A nanobody against a DUF1016 family protein

Our target was a DUF1016 family protein from Eubacteriales, possibly just one domain of it: MNDAIISLNWGIGKRLSVELTGNNKPEYGKKVVAEVSKRLEQEYGSGFDKTSISRMIKFYQEFPDFEKVATLSQQLTWSHFVEILPIQDELKRDFYAAMCMQENWSVRTLRERKKSMLYERTAISKKPEERKEE

Our binder was a nanobody, which began with this sequence: EVQLQESGGGLVQAGGSLRLSCAASGSISSAFMMGWYRQAPGKQREVVAVILDDGSTGYVDSVKGRFTISRDNAKNTVYLQMNSLKPEDTAVYYCNVLFLGSSIRSEWGKGTLVTVSS

This is the structural model for those sequences.
Amino acid sequence: MNDAIISLNWGIGKRLSVELTGNNKPEYGKKVVAEVSKRLEQEYGSGFDKTSISRMIKFYQEFPDFEKVATLSQQLTWSHFVEILPIQDELKRDFYAAMCMQENWSVRTLRERKKSMLYERTAISKKPEERKEE
Amino acid sequence: EVQLQESGGGLVQAGGSLRLSCAASGSISSAFMMGWYRQAPGKQREVVAVILDDGSTGYVDSVKGRFTISRDNAKNTVYLQMNSLKPEDTAVYYCNVLFLGSSIRSEWGKGTLVTVSS
């Protein structure tokens, strides 16, 4: 179920991203997201609010390579991606995704490591292994 | 309510080919996404390939270039052509179909075993 949900969200994000790419105007993109969200919420409930749809679009934009998504989905749940997607810096985002994979972090652990600024401490230290142990 | 039945699994030597079929008991023409997933002993199920309603596809890196997903809406069937098989492809393969109709529905097949000998 979880692996199919991740694939579905990627697919929705891809389809909507293609629609947005066909129009350069930001107001068009807002209208498409709002319209899709309204229709899906009316038929399927709160899981398709504007925030969720926008998150699915962002998911595809940040992880357009399905091979990477498929690999990450072996260890990461959708909730892990929800925590990772707001991270603007690509290296920081990749760091946390890799750590979740390597260390089998729960979503709670991921949140804790983000709050303690583990990436920043690792980027400053000359011994990355020392930081990971923290 | 759509039921899925996979076929085409079996024992094959490394380097060989198999074609998996997933027959649906009803129309798949309205399916948003169809896919093949696999589960090796002691591992979590992983996505292998997906095909969207616009015909676009996605593959896990380990099978890209070797496996091809396709659909035939007239026959209500999804296929996985598997070429250049490796022992690490040994798993039970599951078909999945996702509908976005009046509710989101995920339908799974019962699986077909593929064993690749070295």
């Amino acid at each position: 179920m979880n692996d199919a949900i991740i694939s579905l969200n990627w697919g929705i994000g891809k389809r909507l991203s293609v629609e947005l790419t066909g129009n350069n105007k930001p107001e068009y993109g807002k209208k498409v997201v709002a319209e899709v969200s309204k229709r899906l919420e009316q038929e399927y409930g709160s899981g398709f609010d504007k925030t969720s749809i926008s998150r699915m679009i962002k998911f595809y934009q940040e992880f357009p390579d399905f091979e990477k998504v498929a690999t990450l989905s072996q260890q990461l749940t959708w909730s892990h991606f929800v925590e990772i997607l707001p991270i603007q810096d690509e290296l920081k985002r990749d760091f946390y995704a890799a750590m979740c994979m390597q260390e089998n972090w729960s979503v709670r652990t991921l949140r804790e490591r983000k709050k303690s600024m583990l990436y920043e401490r690792t980027a400053i230290s000359k011994k990355p292994e020392e930081r990971k142990e923290e | 309510e759509v039921q899925l039945q996979e076929s085409g699994g079996g024992l094959v030597q490394a380097g060989g080919s198999l074609r998996l079929s997933c027959a649906a008991s009803g129309s798949i023409s309205s399916a948003f996404m169809m896919g093949w997933y696999r589960q090796a002993p002691g591992k979590q199920r992983e996505v292998v390939a997906v095909i969207l309603d616009d015909g676009s596809t996605g593959y896990v890196d380990s099978v890209k270039g070797r496996f091809t997903i396709s659909r035939d809406n007239a026959k209500n069937t999804v296929y996985l052509q598997m070429n250049s098989l490796k022992p690490e492809d040994t798993a039970v393969y599951y078909c999945n179909v996702l509908f976005l109709g009046s509710s989101i529905r995920s339908e799974w097949g019962k699986g077909t075993l593929v064993t690749v000998s070295s």

Residues are numbered sequentially along each chain, with no antibody numbering scheme. Every structure and outcome here was computed, with each sequence change judged from a predicted interface and nothing measured.

The site centred on a target helix running from Asp3 to Arg15, with Tyr44 and Phe48 on one flank and Phe66, Glu67, Ala70 and Gln74 on the other. The nanobody's CDR1 lay on that helix, CDR2 reached Arg15 and Phe66, and CDR3 met Tyr44, while framework residues covered the start of the helix and the Phe66 flank. At each step, a script made replacements in the best design so far, which I'll call the reference.

1. We began with p.Met33Glu in CDR1, where the methionine packed against the target's Ser7 and Leu8. With this replacement, predicted affinity fell sharply, and the starting design remained the reference. The variant had no reliable docking arrangement, so I can't give you new contacts. Burying a carboxylate beside a leucine, with no positive partner, was probably too costly.

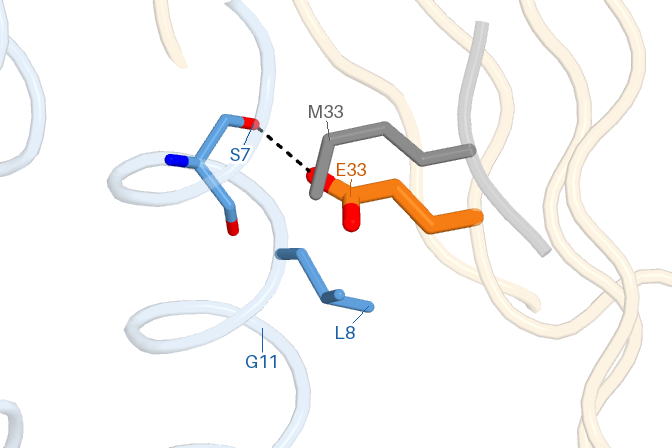
The p.Met33Glu replacement near Ser7, Leu8 and Gly11, with the old side chain gray, the new one orange and target residues blue. Dashes in these pictures mark polar contacts in a single prediction; a bond that most other predictions lack is treated as absent in the text.

2. Next came two CDR3 replacements, p.Gly101Ser and p.Ser106Ile. Gly101 made a backbone hydrogen bond to the target's Tyr44, while Ser106 had no lasting contact. My read on the prediction was a large gain in affinity, and this pair became the reference. Yet Ser101 held no steady contact, and Ile106 only grazed the target's Ala4 and Ile5. Those contacts hardly explained the gain. The loop may have favored a better shape, but I can't credit either replacement alone.

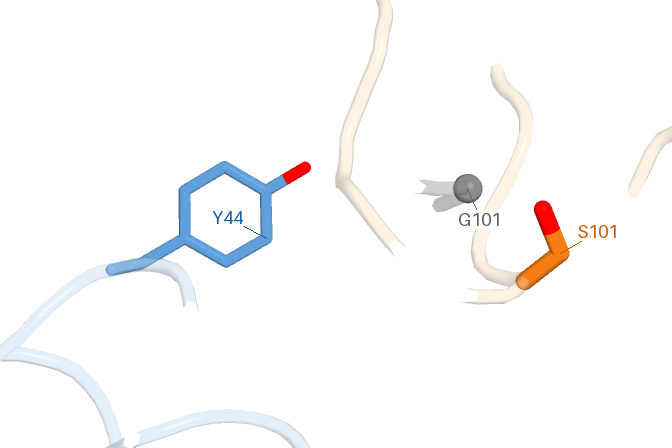
The p.Gly101Ser replacement, shown with the target's Tyr44.

3. Staying in CDR3, p.Ser103Trp replaced a serine that just brushed the target's Tyr44. Built into the reference, it greatly loosened predicted binding and was dropped. The nanobody docked differently, with the tryptophan lightly touching the target's Glu35. Perhaps the loop could not house so large a ring in its earlier position.

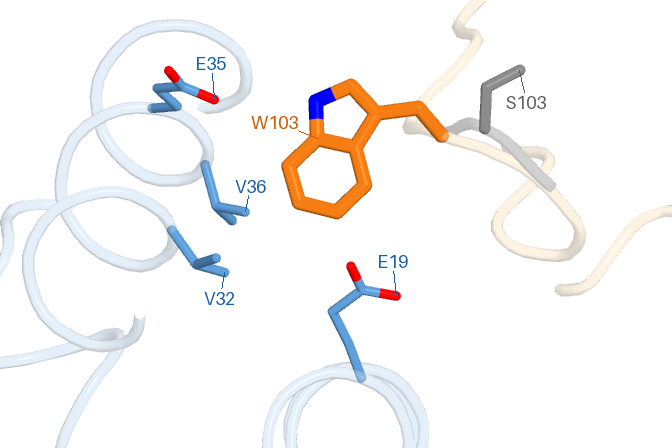
The p.Ser103Trp replacement near the target's Glu19, Val32, Glu35 and Val36, with the old binder laid onto the new pose.

4. In CDR2, p.Val50Ile added one carbon to a side chain resting on the target's Phe66. Expected affinity decreased, so the valine stayed. The binder shifted, and Ile50 lay against the target's Ala4 and Leu8 instead. Even separating the like charges of binder Asp61 and target Glu67 did not compensate. In this background, the extra bulk may have disturbed the seating on Phe66.

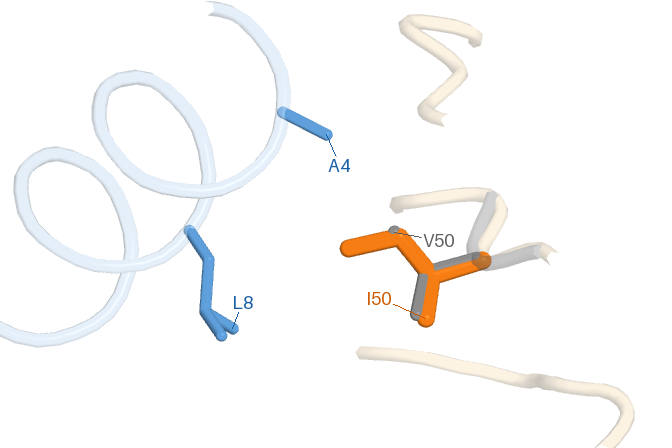
The p.Val50Ile replacement near the target's Ala4 and Leu8, with the old binder laid onto the new pose.

5. Also in CDR2, p.Gly58Asp put a side chain where glycine had scarcely reached the target's Phe66. I read this as a probable gain in predicted affinity, and it was carried forward. Asp58 packed against the target's Trp10 and Phe66 and formed a salt bridge with Lys14. The framework adjusted too: Val60 moved from target Ala70 to Phe66, Asp61 gained a backbone hydrogen bond to target Glu67, and Glu46 traded its hydrogen bond with target Gln74 for packing. The aspartate likely helped by filling space while giving a nearby lysine a partner.

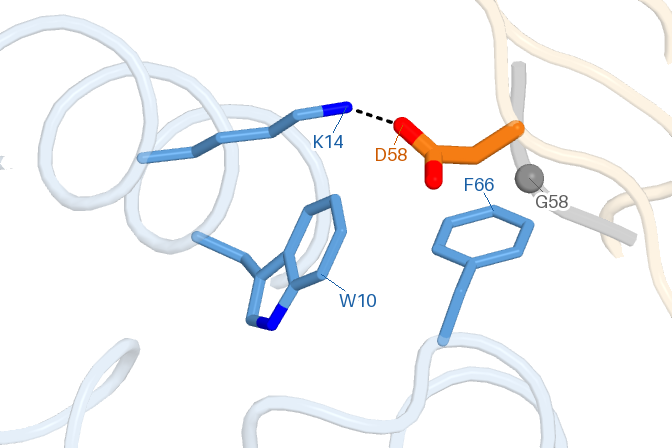
The p.Gly58Asp replacement with the target's Trp10, Lys14 and Phe66.

6. Back in CDR1, p.Phe32Gln replaced a ring that covered the target's Leu8, Gly11, Ile12 and Arg15. It weakened modelled binding severely, and the reference stood. No dependable pose emerged. A glycine leaves a shallow hollow on a helix, and a flat ring can lie there between the larger neighbours. A flexible, polar glutamine presumably made a poor substitute.

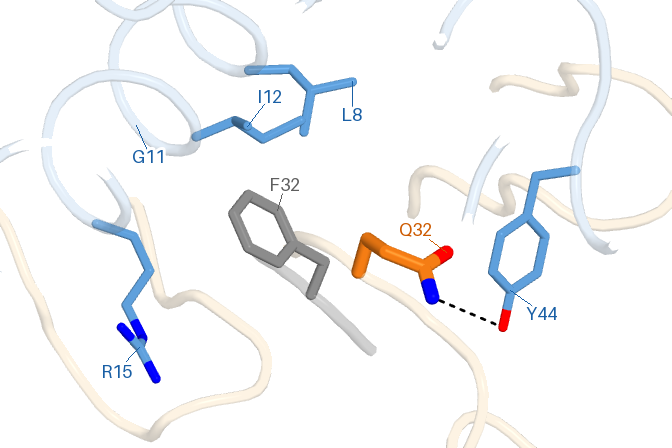
The p.Phe32Gln replacement with the target's Leu8, Gly11, Ile12, Arg15 and Tyr44.

7. At the same position, p.Phe32Asn exchanged that ring on the helix for a shorter amide. Predicted affinity dropped steeply, so Phe32 was kept. Asn32 reached only the target's Arg15, and the binder shifted, with its Met33 sliding from target Ser7 to Gly11 and its Tyr37 leaving target Asp3. The ring seemed both to cover a hydrophobic patch and to hold the binder in register.

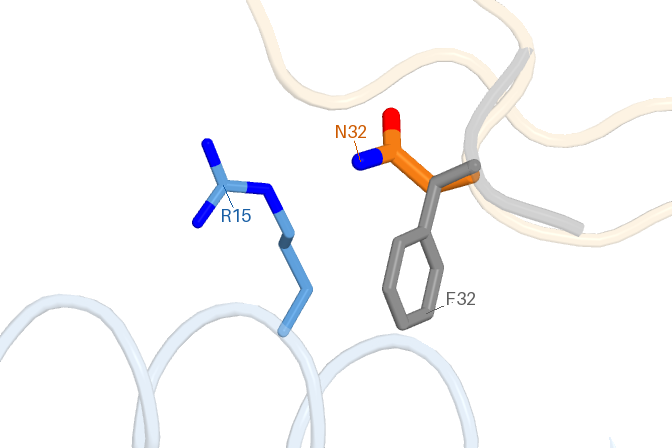
The p.Phe32Asn replacement near the target's Arg15, with the old binder laid onto the new pose.

8. Then came p.Asp54Tyr in CDR2. This aspartate lay against the target's Arg15, its salt-bridge partner in the starting model. My reading was a large loss of predicted affinity, and the variant was set aside. It produced no trustworthy pose. Tyrosine can stack on arginine, but here the lost charge, the added bulk or both probably outweighed that possibility.

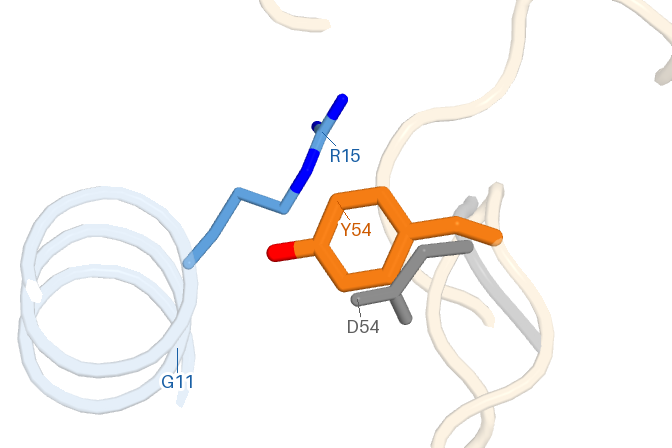
The p.Asp54Tyr replacement near the target's Gly11 and Arg15, with the variant laid onto the earlier design's pose.

9. In CDR3, p.Ile104Asn replaced an isoleucine that had started on the target's Tyr44 and Phe48 but by now rested on Leu8. Introduced into the reference, it tightened predicted binding and was retained. Asn104 still packed on Leu8, while the binder's Leu100 gained contact with target Ile12 and its Ser102 with target Gly45. I suspect that shedding the branched hydrophobic side chain let the neighbouring residues settle closer.

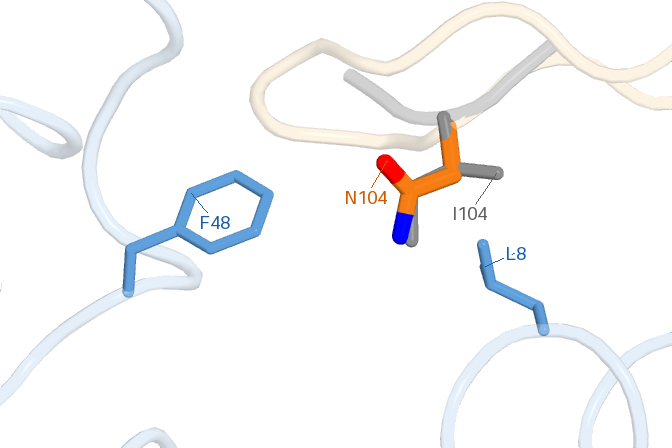
The p.Ile104Asn replacement with the target's Leu8 and Phe48.

10. This step combined p.Val50Ile and p.Ser56Lys in CDR2. Val50 sat on the target's Phe66, and Ser56 skimmed Lys14. Expected affinity stayed about level, and the reference did not change. Ile50 packed on the target's Trp10 and Phe66, Lys56 remained marginal, and the binder's Leu52 lost contact with target Arg15. The cost of isoleucine in step 4 may therefore have depended on its surroundings, or the lysine may have offset it.

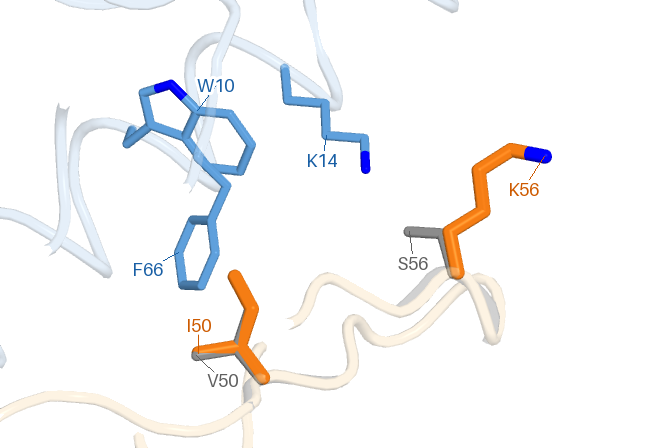
The p.Val50Ile and p.Ser56Lys replacements with the target's Trp10, Lys14 and Phe66.

11. With p.Ile106Trp we returned to CDR3, where the isoleucine now packed on the target's Ala4. I saw no real difference in predicted affinity, and Ile106 stayed. The tryptophan found no consistent contact. Apparently the packing on Ala4 was worth little, and this edge of the interface had room for a large ring.

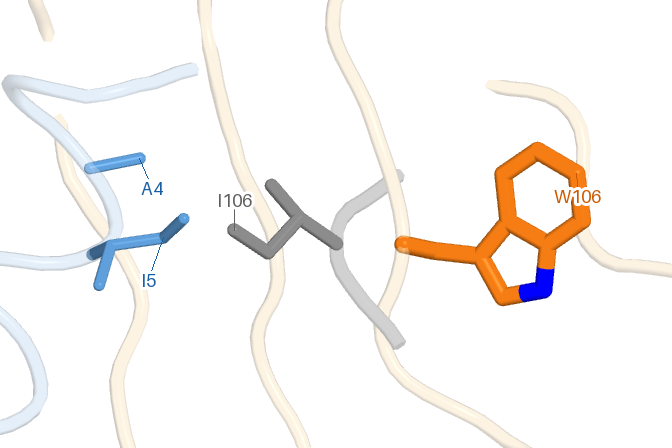
The p.Ile106Trp replacement near the target's Ala4 and Ile5.

12. Next, p.Ile106Glu put a charge in place of that same contact with the target's Ala4. It preserved modelled binding without displacing the reference. Glu106 lay against the target's Met1. In contrast to position 33, this position was probably exposed enough for a carboxylate to remain in water.

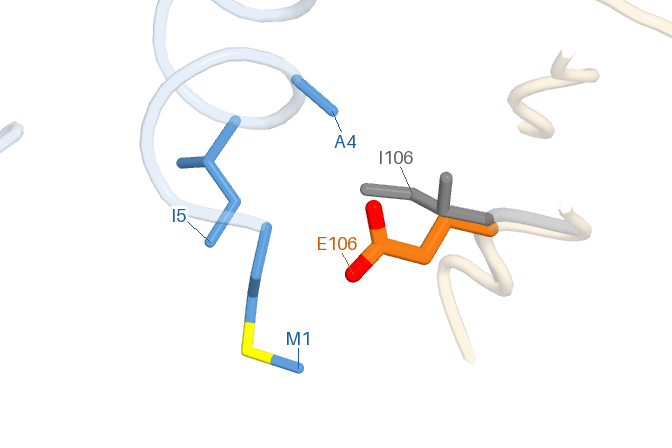
The p.Ile106Glu replacement with the target's Met1, Ala4 and Ile5.

13. Here p.Ser56Pro in CDR2 came with p.Leu100Ile in CDR3. Ser56 lightly touched the target's Lys14, and Leu100 nestled among Ile12, Tyr44 and Phe48. Predicted affinity went down, and neither was kept. Both new residues had the same partners as before, but binder Leu52 lost target Arg15 and binder Ser102 lost target Gly45. Proline restricts the backbone and isoleucine branches close to it, so either could have distorted its loop.

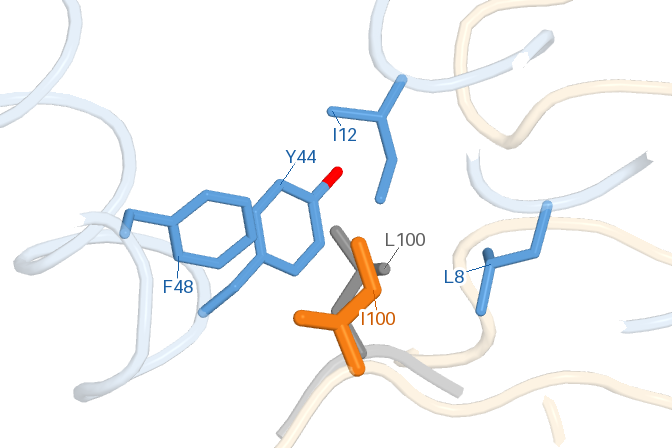
The p.Leu100Ile replacement with the target's Leu8, Ile12, Tyr44 and Phe48.

14. Another pair, p.Ser56Ile and p.Ile106Asn, replaced the serine skimming the target's Lys14 and the isoleucine on Ala4. I took the prediction as a major loss of affinity, which left the reference in place. Ile56 still only brushed Lys14, and Asn106 grazed target Met1 and Ala4. Binder Leu100 gained target Leu8, while Ser102 lost Gly45. Such small changes did not account for the drop. The tolerance seen at 106 made me suspect Ile56, though it was never tested alone.

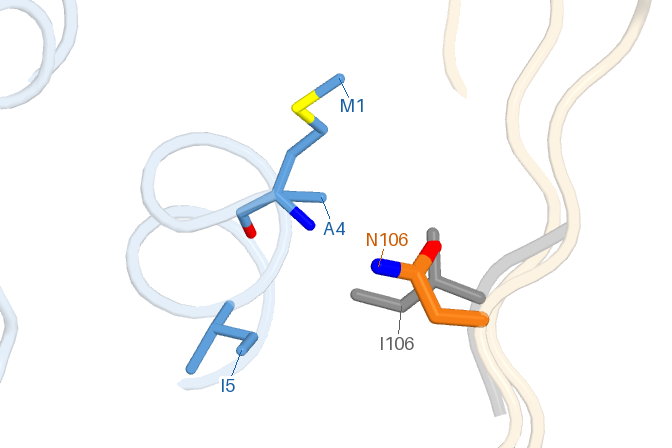
The p.Ile106Asn replacement near the target's Met1, Ala4 and Ile5.

15. Then p.Phe32Leu in CDR1 was joined with p.Ser102Asn in CDR3. Phe32 covered its patch from target Leu8 to Arg15, while Ser102 made a backbone-to-backbone hydrogen bond with target Tyr44 and packed on Gly45. Together, the replacements markedly loosened predicted binding and were discarded. Leu32 held only Ile12, and Asn102 merely brushed target Glu43 and Tyr44. The hydrogen bond from binder Tyr37 to target Ser7 also vanished. Leucine may have been too small to stand in for the ring, but both positions lost contacts, so either could have been responsible.

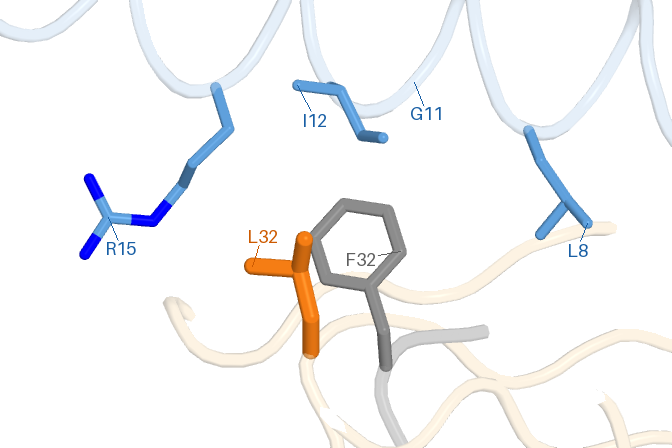
The p.Phe32Leu replacement with the target's Leu8, Gly11, Ile12 and Arg15.

16. In CDR3, p.Ile106Thr put a smaller, more polar residue where the isoleucine met the target's Ala4. Expected affinity stayed put, and so did the reference. Thr106 made only glancing contact with the target's Met1 and Ala4, again suggesting that little depended on this side chain.

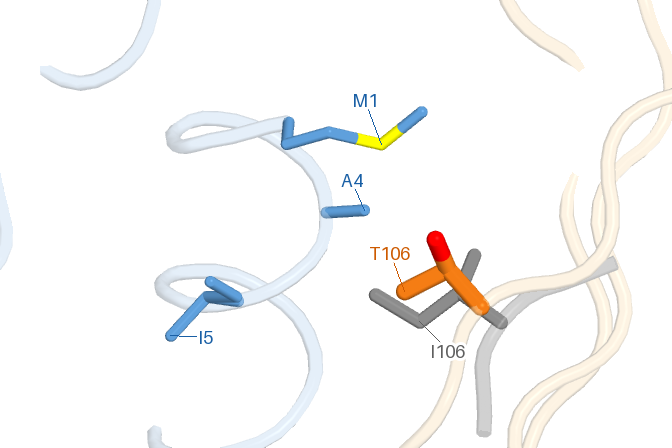
The p.Ile106Thr replacement near the target's Met1, Ala4 and Ile5.

The best design overall was therefore the reference from step 9, carrying p.Gly58Asp, p.Gly101Ser, p.Ile104Asn and p.Ser106Ile. Its interface was modelled with confidence, and its predicted binding was far better than at the start.

Here is its sequence: EVQLQESGGGLVQAGGSLRLSCAASGSISSAFMMGWYRQAPGKQREVVAVILDDGSTDYVDSVKGRFTISRDNAKNTVYLQMNSLKPEDTAVYYCNVLFLSSSNRIEWGKGTLVTVSS

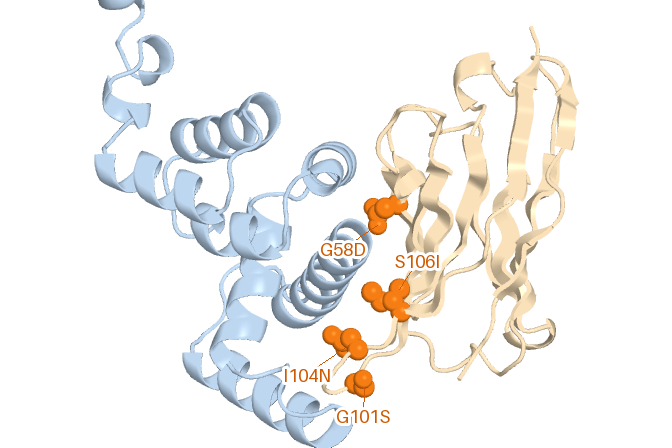
The whole final complex, with the target pale blue, the binder pale orange and the side chains that differ from the start as orange spheres.

So what did this target want? The predictions favored hydrophobic cover over its first helix, with the binder's aromatic Phe32 on Leu8, Gly11, Ile12 and Arg15, and Met33 beside Leu8. They favored acidic partners for that helix's positive charges, with binder Asp53 and Asp54 at Arg15 and Asp58 at Lys14. On one flank, the compact Val50 suited the target's Phe66. On the other, the favored CDR3 set Leu100 among target Ile12, Tyr44 and Phe48, held Ser102 against the Tyr44 backbone, and preferred asparagine to isoleucine at 104. Ser101 and Ile106 arrived together, but 106 later accepted large, charged and small side chains alike.

The predictions argued against polar amides at binder position 32, a negative charge at 33, and bulky rings at 54 or 103. They also suggested caution with proline or isoleucine at 56, although those appeared only in pairs.